Client: The target is the 2Fe-2S ferredoxin-type domain of mitochondrial adrenodoxin-like protein 2 from Arabidopsis thaliana: INVTFVDKDGEEIHIKVPVGMNILEAAHENDIELEGACEGSLACSTCHVIVMDTKYYNKLEEPTDEENDMLDLAFGLTATSRLGCQVIAKPELDGVRLAIPSAT

The starting antibody Fv has heavy (HC) and light (LC) chains, each numbered sequentially: VH: EVQLVQSGAEVKKPGSSVKVSCKASGYTFRDAGISWVRQAPGQGLEWMGVIILQVNLINYAQKFQGRVTITADESTSTAYMELSSLRSEDTAVYYCARVPLSDSSLFDYWGQGTLVTVSS VL: NFMLTQPHSVSESPGKTVTISCTRSSGSIDSHNVQWYQQRPGSAPTTVIYEDDKRPSGVPDRFSGSIDSSSNSASLTISGLKTEDEADYYCQSFDNDTSSVVFGGGTKLTVL

In silico complex, binder last:
Amino acid sequence: INVTFVDKDGEEIHIKVPVGMNILEAAHENDIELEGACEGSLACSTCHVIVMDTKYYNKLEEPTDEENDMLDLAFGLTATSRLGCQVIAKPELDGVRLAIPSAT
Amino acid sequence: EVQLVQSGAEVKKPGSSVKVSCKASGYTFRDAGISWVRQAPGQGLEWMGVIILQVNLINYAQKFQGRVTITADESTSTAYMELSSLRSEDTAVYYCARVPLSDSSLFDYWGQGTLVTVSS
Amino acid sequence: NFMLTQPHSVSESPGKTVTISCTRSSGSIDSHNVQWYQQRPGSAPTTVIYEDDKRPSGVPDRFSGSIDSSSNSASLTISGLKTEDEADYYCQSFDNDTSSVVFGGGTKLTVL
């Protein structure tokens, strides 16, 4: 599927992601700086991404209570924030735009 | 509540530049973006570009690339749009609008508009 | 790069229903949310529909939005027309290829 990342420097990067790959893995394979301190284990909130369009956000499975608990610790939460390790590429997400929050 | 208050009307000569301000209040400024949209007299809406500080994003419409500069000053909660090399076709009302991070295509609050008249 | 085409004008009597179309020229209308804006003369636009079919707080439920994938179009429907509904209406979507907002050409609604 086609994914657009807005990296921490505001650059839009267009990548192709295999179905079944999570967004944290996809970012790392394409040399996009997305933190993954807990390597997808839901023990941290460093892989925080913002889904920039509600049409795509609403196609995601609802976050688990565990994901929501970790998101509450994330910097710069929005209504469409997710952990990148929990966002799995599927055909319905083709064209999704994801932003990495900027630390001030 | 949320308000976007723009600077006043301007009259400019061809070849000059204009800088319009948009002061935001009622929310944490960096939690949403500011987009700029213009409307020539009797015409439709035309998107110019957006700034979203939270994700360091600045995008311009292709038509304005090279002539428009969009900036923001977080300390004053103010966004700016500067359009250079003005022509008579740039006569329009210029609006700022708030862009929620959850939907980067949505304009949920609009400024009152700033009339910029370009005439010799 | 796509265009959103709206009728230039529509008119209808008070109390009746009007539908304003918004047709996408290439790519799928379903690929991004469609918003609708109302602009009364001399005023800034205001949002009347977002996310295809949702109403902001304060917008009457006689305003509704819909998507028709088969005709590649969105529609704004206003029932129970009132004279205060006389305005210009713009549909709007997003072009992922150019990362740009796209507005329809606008429709002038006259309530006669």

Consultant: All structures and binding effects discussed here are computed predictions, not experimental measurements.

Client: With tyrosine in place of LC Ser99, would binding suffer?

Consultant: Yes, predicted binding suffers greatly. This CDR-L3 serine hydrogen-bonds to target Glu12. The tyrosine cannot be placed reliably, so crowding by its ring is only a possible explanation.

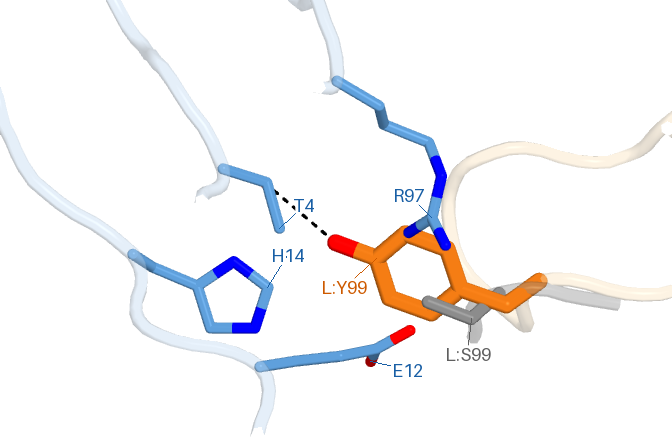
Tyrosine in place of LC Ser99 near target Glu12, His14 and Arg97, with the old side chain gray, the new one orange and target residues blue. Dashes in these pictures mark polar contacts in a single prediction; the description keeps to bonds found in a majority of the models.

Client: How would threonine in place of HC Asn56, with asparagine in place of HC Ser102, change engagement?

Consultant: Modelled engagement weakens. HC Thr56 still bonds to the backbone of target Lys8 and adds Gly10, but loses target Asp9 and Ser102. In CDR-H3, Asn102 lacks the serine's backbone hydrogen bond to target Thr54. Either substitution could be responsible.

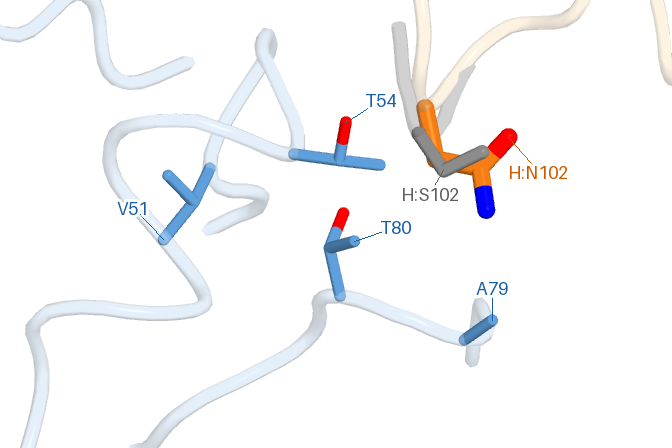
Asparagine in place of HC Ser102, near target Thr54 and Thr80.

Client: Should a mutant with aspartate in place of HC Ser104 and leucine in place of HC Phe107 bind worse than the reference, our best design so far?

Consultant: No, it is expected to bind about equally. Aspartate keeps the contacts with target Met52 and turns a hydrogen bond to target Arg97 into a salt bridge, perhaps offset by lost CDR-H3 packing on target Thr78 and Thr80. Neither residue at HC 107 touches the target consistently.

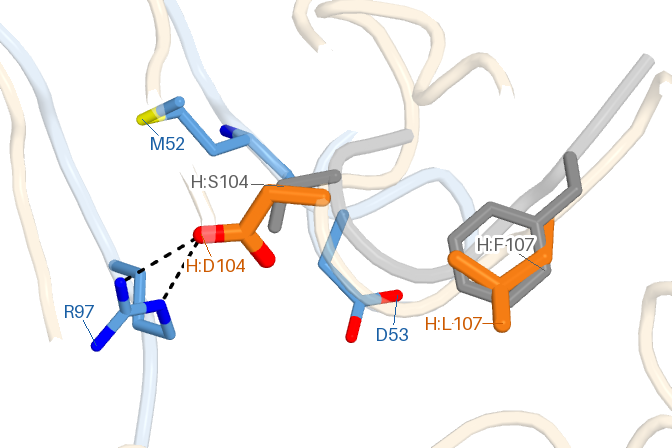
Aspartate in place of HC Ser104 and leucine in place of HC Phe107, with target Met52 and Arg97.

Client: Does glutamine in place of LC Ser99 make a stronger or weaker binder?

Consultant: Neither, it is predicted to be on par. Glutamine gives up the hydrogen bond to target Glu12, but rests against Glu12, His14 and Arg97 and bonds to that arginine, apparently an even trade.

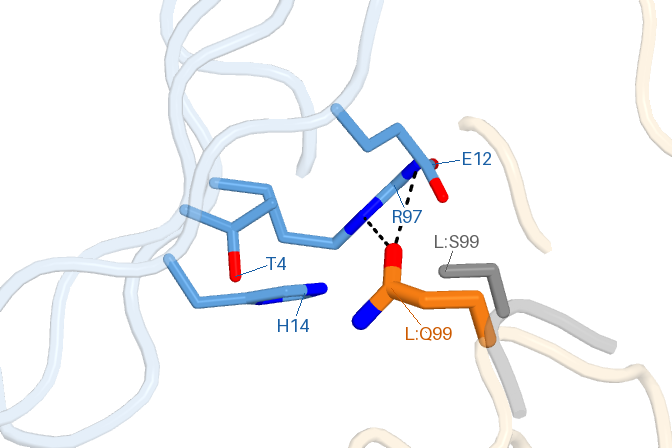
Glutamine in place of LC Ser99, near target Glu12, His14 and Arg97.

Client: Would binding suffer with tryptophan in place of HC Asp103?

Consultant: No, computed binding holds steady. Tryptophan removes a negative charge beside target Asp53 and lies against target Thr54. That sounds helpful, but losses elsewhere, including the bond from HC Ser104 to target Arg97, may cancel it. The starting design remains the reference.

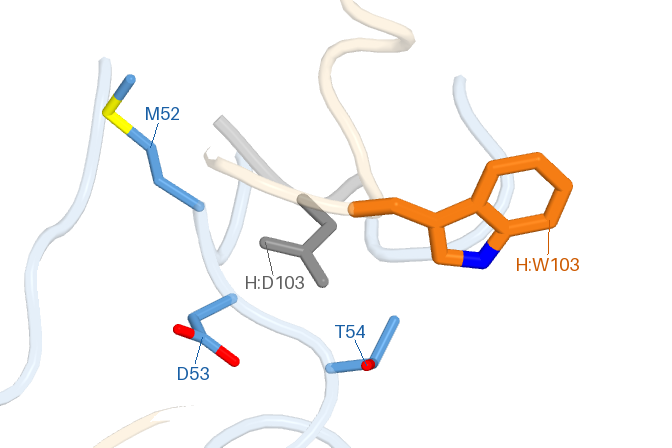
Tryptophan in place of HC Asp103, near target Asp53 and Thr54.

Client: How would methionine in place of HC Gln54 change engagement?

Consultant: It strengthens predicted engagement, and this mutant becomes the reference. The CDR-H2 glutamine hydrogen-bonds to the backbone of target Gly76. Methionine instead nestles against target Phe75, Gly76 and Pro101, keeping the backbone bond to target Ser102. This largely nonpolar patch seems to suit a flexible hydrophobic side chain.

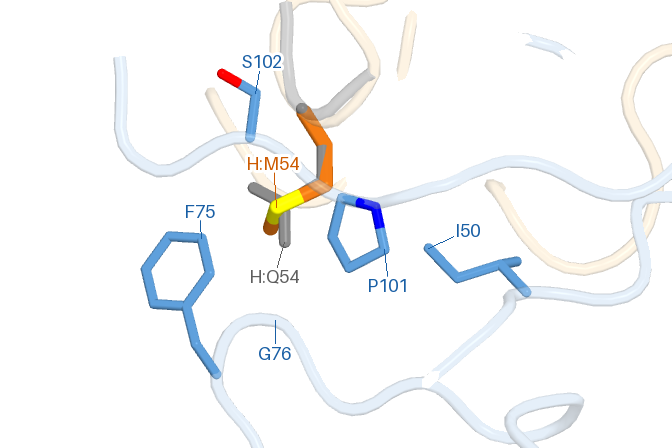
Methionine in place of HC Gln54, near target Phe75, Gly76 and Pro101.

Client: We are deciding what to keep, so should isoleucine in place of HC Val55, with tyrosine in place of HC Leu57, bind worse?

Consultant: No, it is predicted to bind better, and both substitutions join the reference. Isoleucine touches target Val6 and Ala99, as valine does. Tyrosine keeps leucine's contact with target Val6, leans on Glu12, and hydrogen-bonds to Glu12 and Arg97. A ring with a polar tip plausibly suits this mixed surface, though the pair shares the credit.

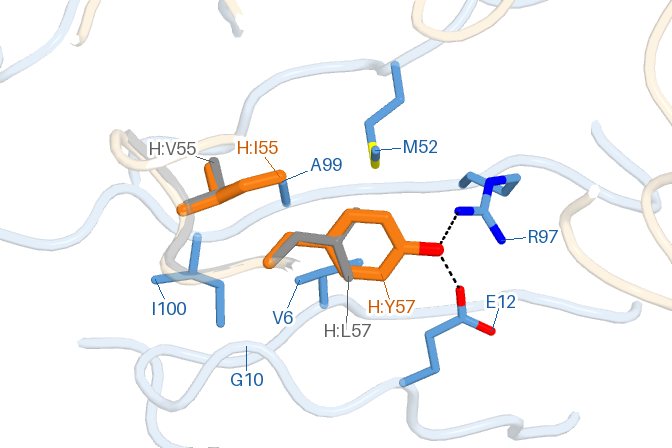
Isoleucine in place of HC Val55 and tyrosine in place of HC Leu57, near target Val6, Glu12, Arg97 and Ala99.

Client: Is the mutant with leucine in place of HC Met54 and methionine in place of HC Ser104 stronger or weaker?

Consultant: Neither, the predictions put it about level, so the reference stands. Leucine loses the packing against target Gly76, while HC Met104 adds packing against target Met52. These may balance.

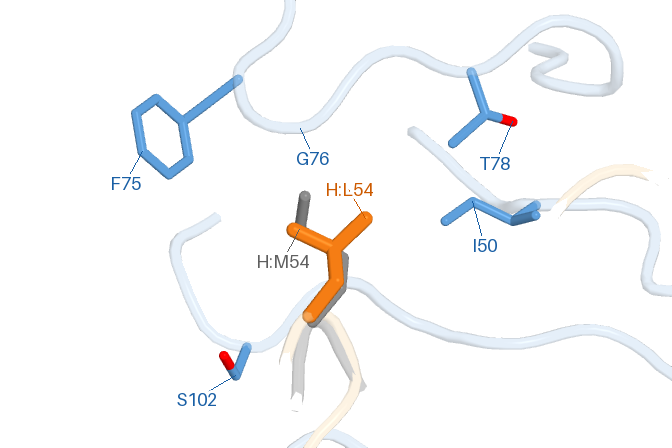
Leucine in place of HC Met54, near target Phe75, Gly76 and Ser102.

Client: With leucine in place of both HC Ile55 and HC Tyr57, would binding suffer?

Consultant: Yes, modelled binding suffers. HC Leu55 keeps target Ala99 but loses Val6. HC Leu57 only grazes the surface and has no hydroxyl for target Glu12 and Arg97. Both losses could contribute.

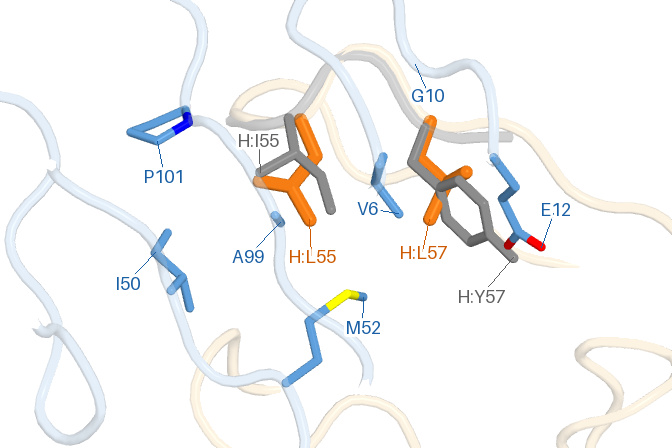
Leucine in place of HC Ile55 and HC Tyr57, near target Val6, Glu12 and Ala99.

Client: How would tryptophan in place of LC Phe94 change engagement?

Consultant: It slightly strengthens computed engagement and is carried into the reference. Both rings lie against target Arg97 from CDR-L3. The larger, electron-rich indole may make a better partner for the positively charged arginine.

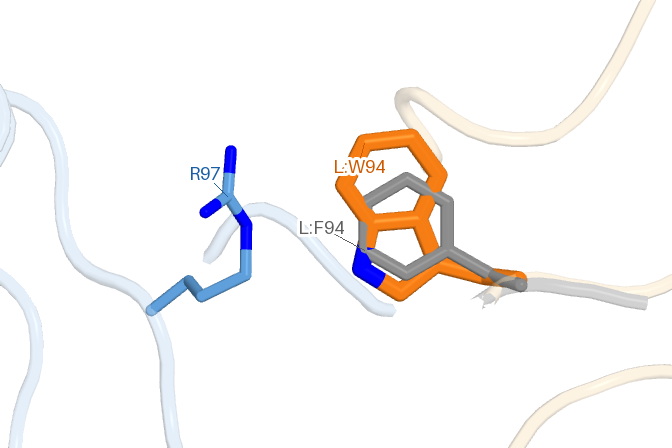
Tryptophan in place of LC Phe94, beside target Arg97.

Client: Should the mutant with histidine in place of HC Asn56 bind worse than the reference?

Consultant: No, expected binding is about the same, and asparagine stays. Histidine preserves the hydrogen bonds to the target's Lys8 backbone and Ser102, exchanging contact with Asp9 for a bond to Thr104. It appears to fill the same polar role.

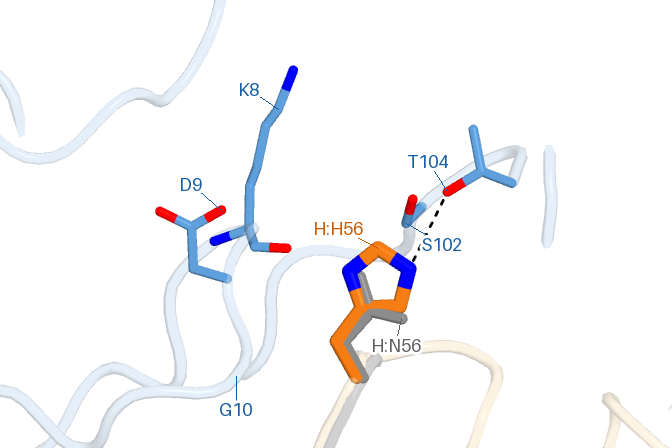
Histidine in place of HC Asn56, near target Lys8, Ser102 and Thr104.

Client: Does tyrosine in place of LC Trp94 give a stronger or weaker binder?

Consultant: Weaker, by prediction. Tyrosine still rests on target Arg97 and even adds a hydrogen bond to it, so the contacts do not explain the drop. Tryptophan's broader ring may matter more.

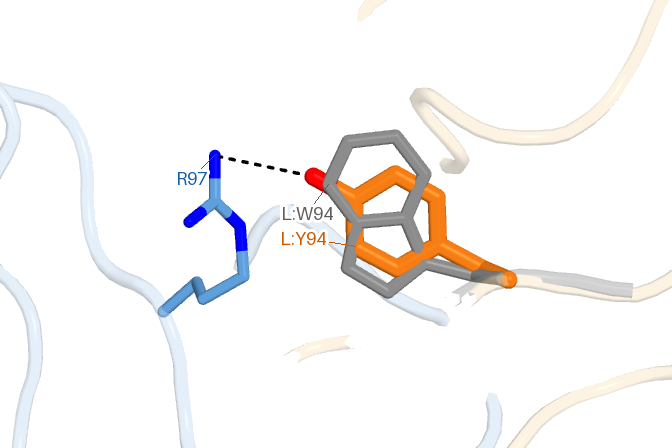
Tyrosine in place of LC Trp94, beside target Arg97.

Client: Would binding suffer with tyrosine in place of HC Asn56?

Consultant: Yes, it is predicted to suffer. Tyrosine touches target Asp9 and Ser102 but forfeits the hydrogen bonds that asparagine and histidine share. Packing alone seems a poor replacement here.

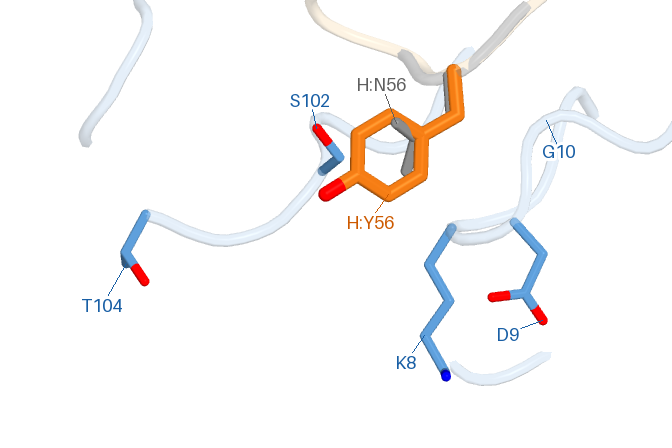
Tyrosine in place of HC Asn56, near target Lys8, Asp9 and Ser102.

Client: How would tryptophan in place of HC Asn56, with glutamate in place of HC Tyr57, change engagement?

Consultant: Modelled engagement weakens sharply. Tryptophan bonds to target Ser102 but loses Lys8 and Asp9. Glutamate forms a salt bridge with target Arg97, yet puts a negative charge beside target Glu12, where tyrosine offers a hydrogen bond. Repulsion and the lost contacts may both count.

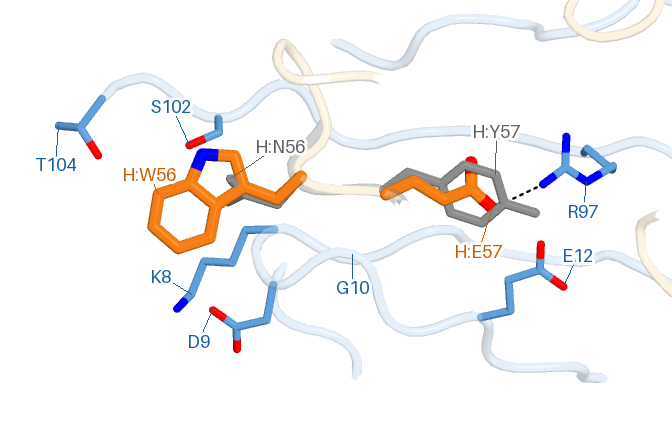
Tryptophan in place of HC Asn56 and glutamate in place of HC Tyr57, near target Lys8, Glu12, Arg97 and Ser102.

Client: Should leucine in place of HC Met54, on its own, make binding worse?

Consultant: Yes, predicted binding is slightly worse. Leucine keeps the contacts with target Gly76 and Ser102 and here also reaches Phe75 and Pro101, so lost contact is no explanation. Unbranched methionine may simply fit more comfortably.

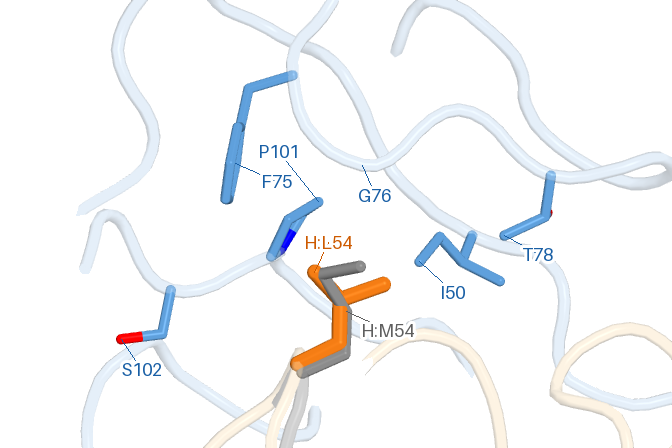
Leucine in place of HC Met54, near target Phe75, Gly76 and Pro101.

Client: Is the mutant with valine in place of HC Ile55 stronger or weaker?

Consultant: Weaker in the model, which shows that isoleucine contributes in its own right. Both touch target Ala99, but with valine, HC Ser102 loses its backbone bond to target Thr54. Isoleucine's extra carbon may seat the interface more snugly.

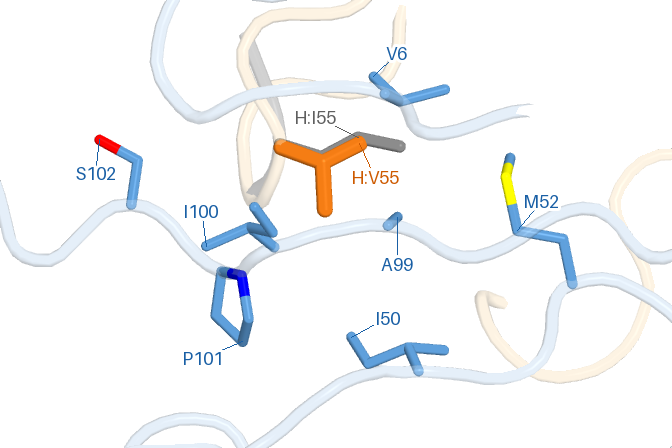
Valine in place of HC Ile55, near target Val6 and Ala99.

Client: With phenylalanine in place of HC Ser104, would binding suffer?

Consultant: Yes, computed binding suffers. Phenylalanine keeps the backbone bond to target Met52 and adds packing there, but HC Ser102 loses target Thr80, and LC His32 loses its bond to target Lys55. Since the mutants carrying aspartate or methionine here hold level, the rigid ring may be what disturbs its neighbours.

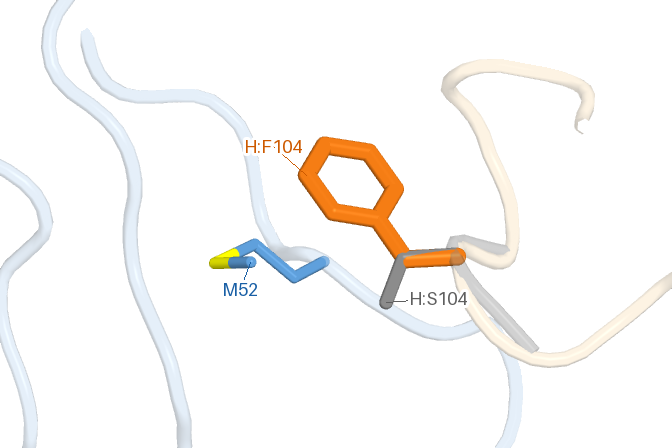
Phenylalanine in place of HC Ser104, beside target Met52.

Client: How would valine in place of HC Arg30 change engagement?

Consultant: Predicted engagement is essentially unchanged, so arginine stays. Its hydrogen bond from CDR-H1 to the backbone of target Thr104 disappears, and valine makes no lasting contact, suggesting that bond adds little.

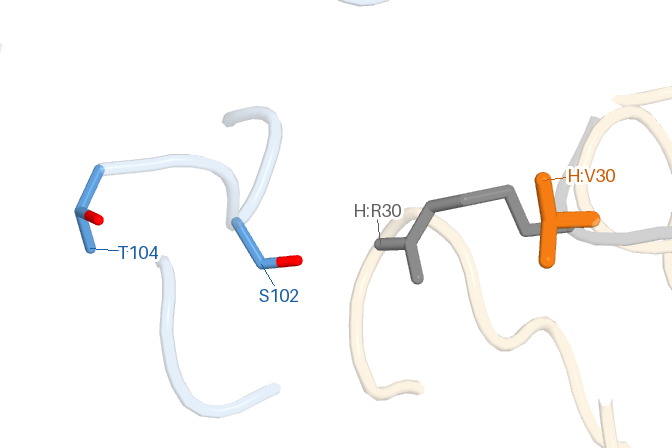
Valine in place of HC Arg30, with target Ser102 and Thr104.

Client: Which design comes out best overall?

Consultant: The one with methionine in place of HC Gln54, isoleucine in place of HC Val55, tyrosine in place of HC Leu57 and tryptophan in place of LC Phe94. It is predicted to bind far better than the start, with moderate confidence in the modelled interface.

Its sequence is: VH: EVQLVQSGAEVKKPGSSVKVSCKASGYTFRDAGISWVRQAPGQGLEWMGVIILMINYINYAQKFQGRVTITADESTSTAYMELSSLRSEDTAVYYCARVPLSDSSLFDYWGQGTLVTVSS VL: NFMLTQPHSVSESPGKTVTISCTRSSGSIDSHNVQWYQQRPGSAPTTVIYEDDKRPSGVPDRFSGSIDSSSNSASLTISGLKTEDEADYYCQSWDNDTSSVVFGGGTKLTVL

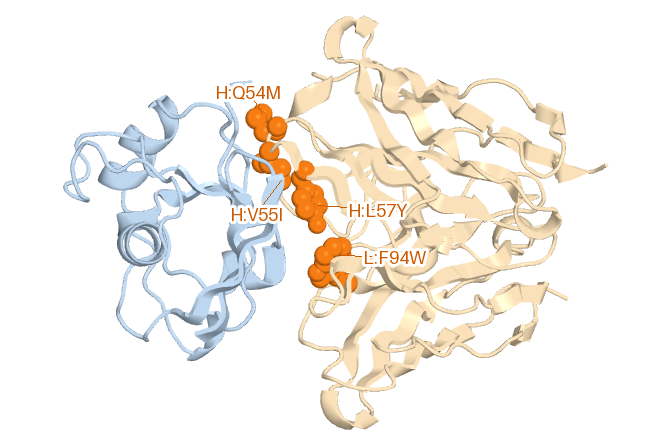
The final complex, with the target pale blue, the binder pale orange and side chains that differ from the start as orange spheres.

Client: What does this target want from a binder?

Consultant: The predictions favor a CDR-H2 that combines hydrophobic packing with well-placed hydrogen bonds. That means flexible methionine at HC 54 against target Gly76, isoleucine at HC 55 against target Ala99, and asparagine or histidine at HC 56 bonding to both the target's Lys8 backbone and Ser102. Tyrosine at HC 57 spans target Val6, Glu12 and Arg97, although its effect is never isolated. At LC 94, tryptophan is the preferred ring against target Arg97.

The favored design also retains the CDR-H3 backbone bonds along target Met52 to Thr54 and the salt bridge from LC Asp52 to target Lys55. The predictions argue against tyrosine at LC 99 or HC 56, phenylalanine at HC 104 and, less certainly, a negative charge at HC 57. An added hydrogen bond or salt bridge does not by itself ensure better predicted binding.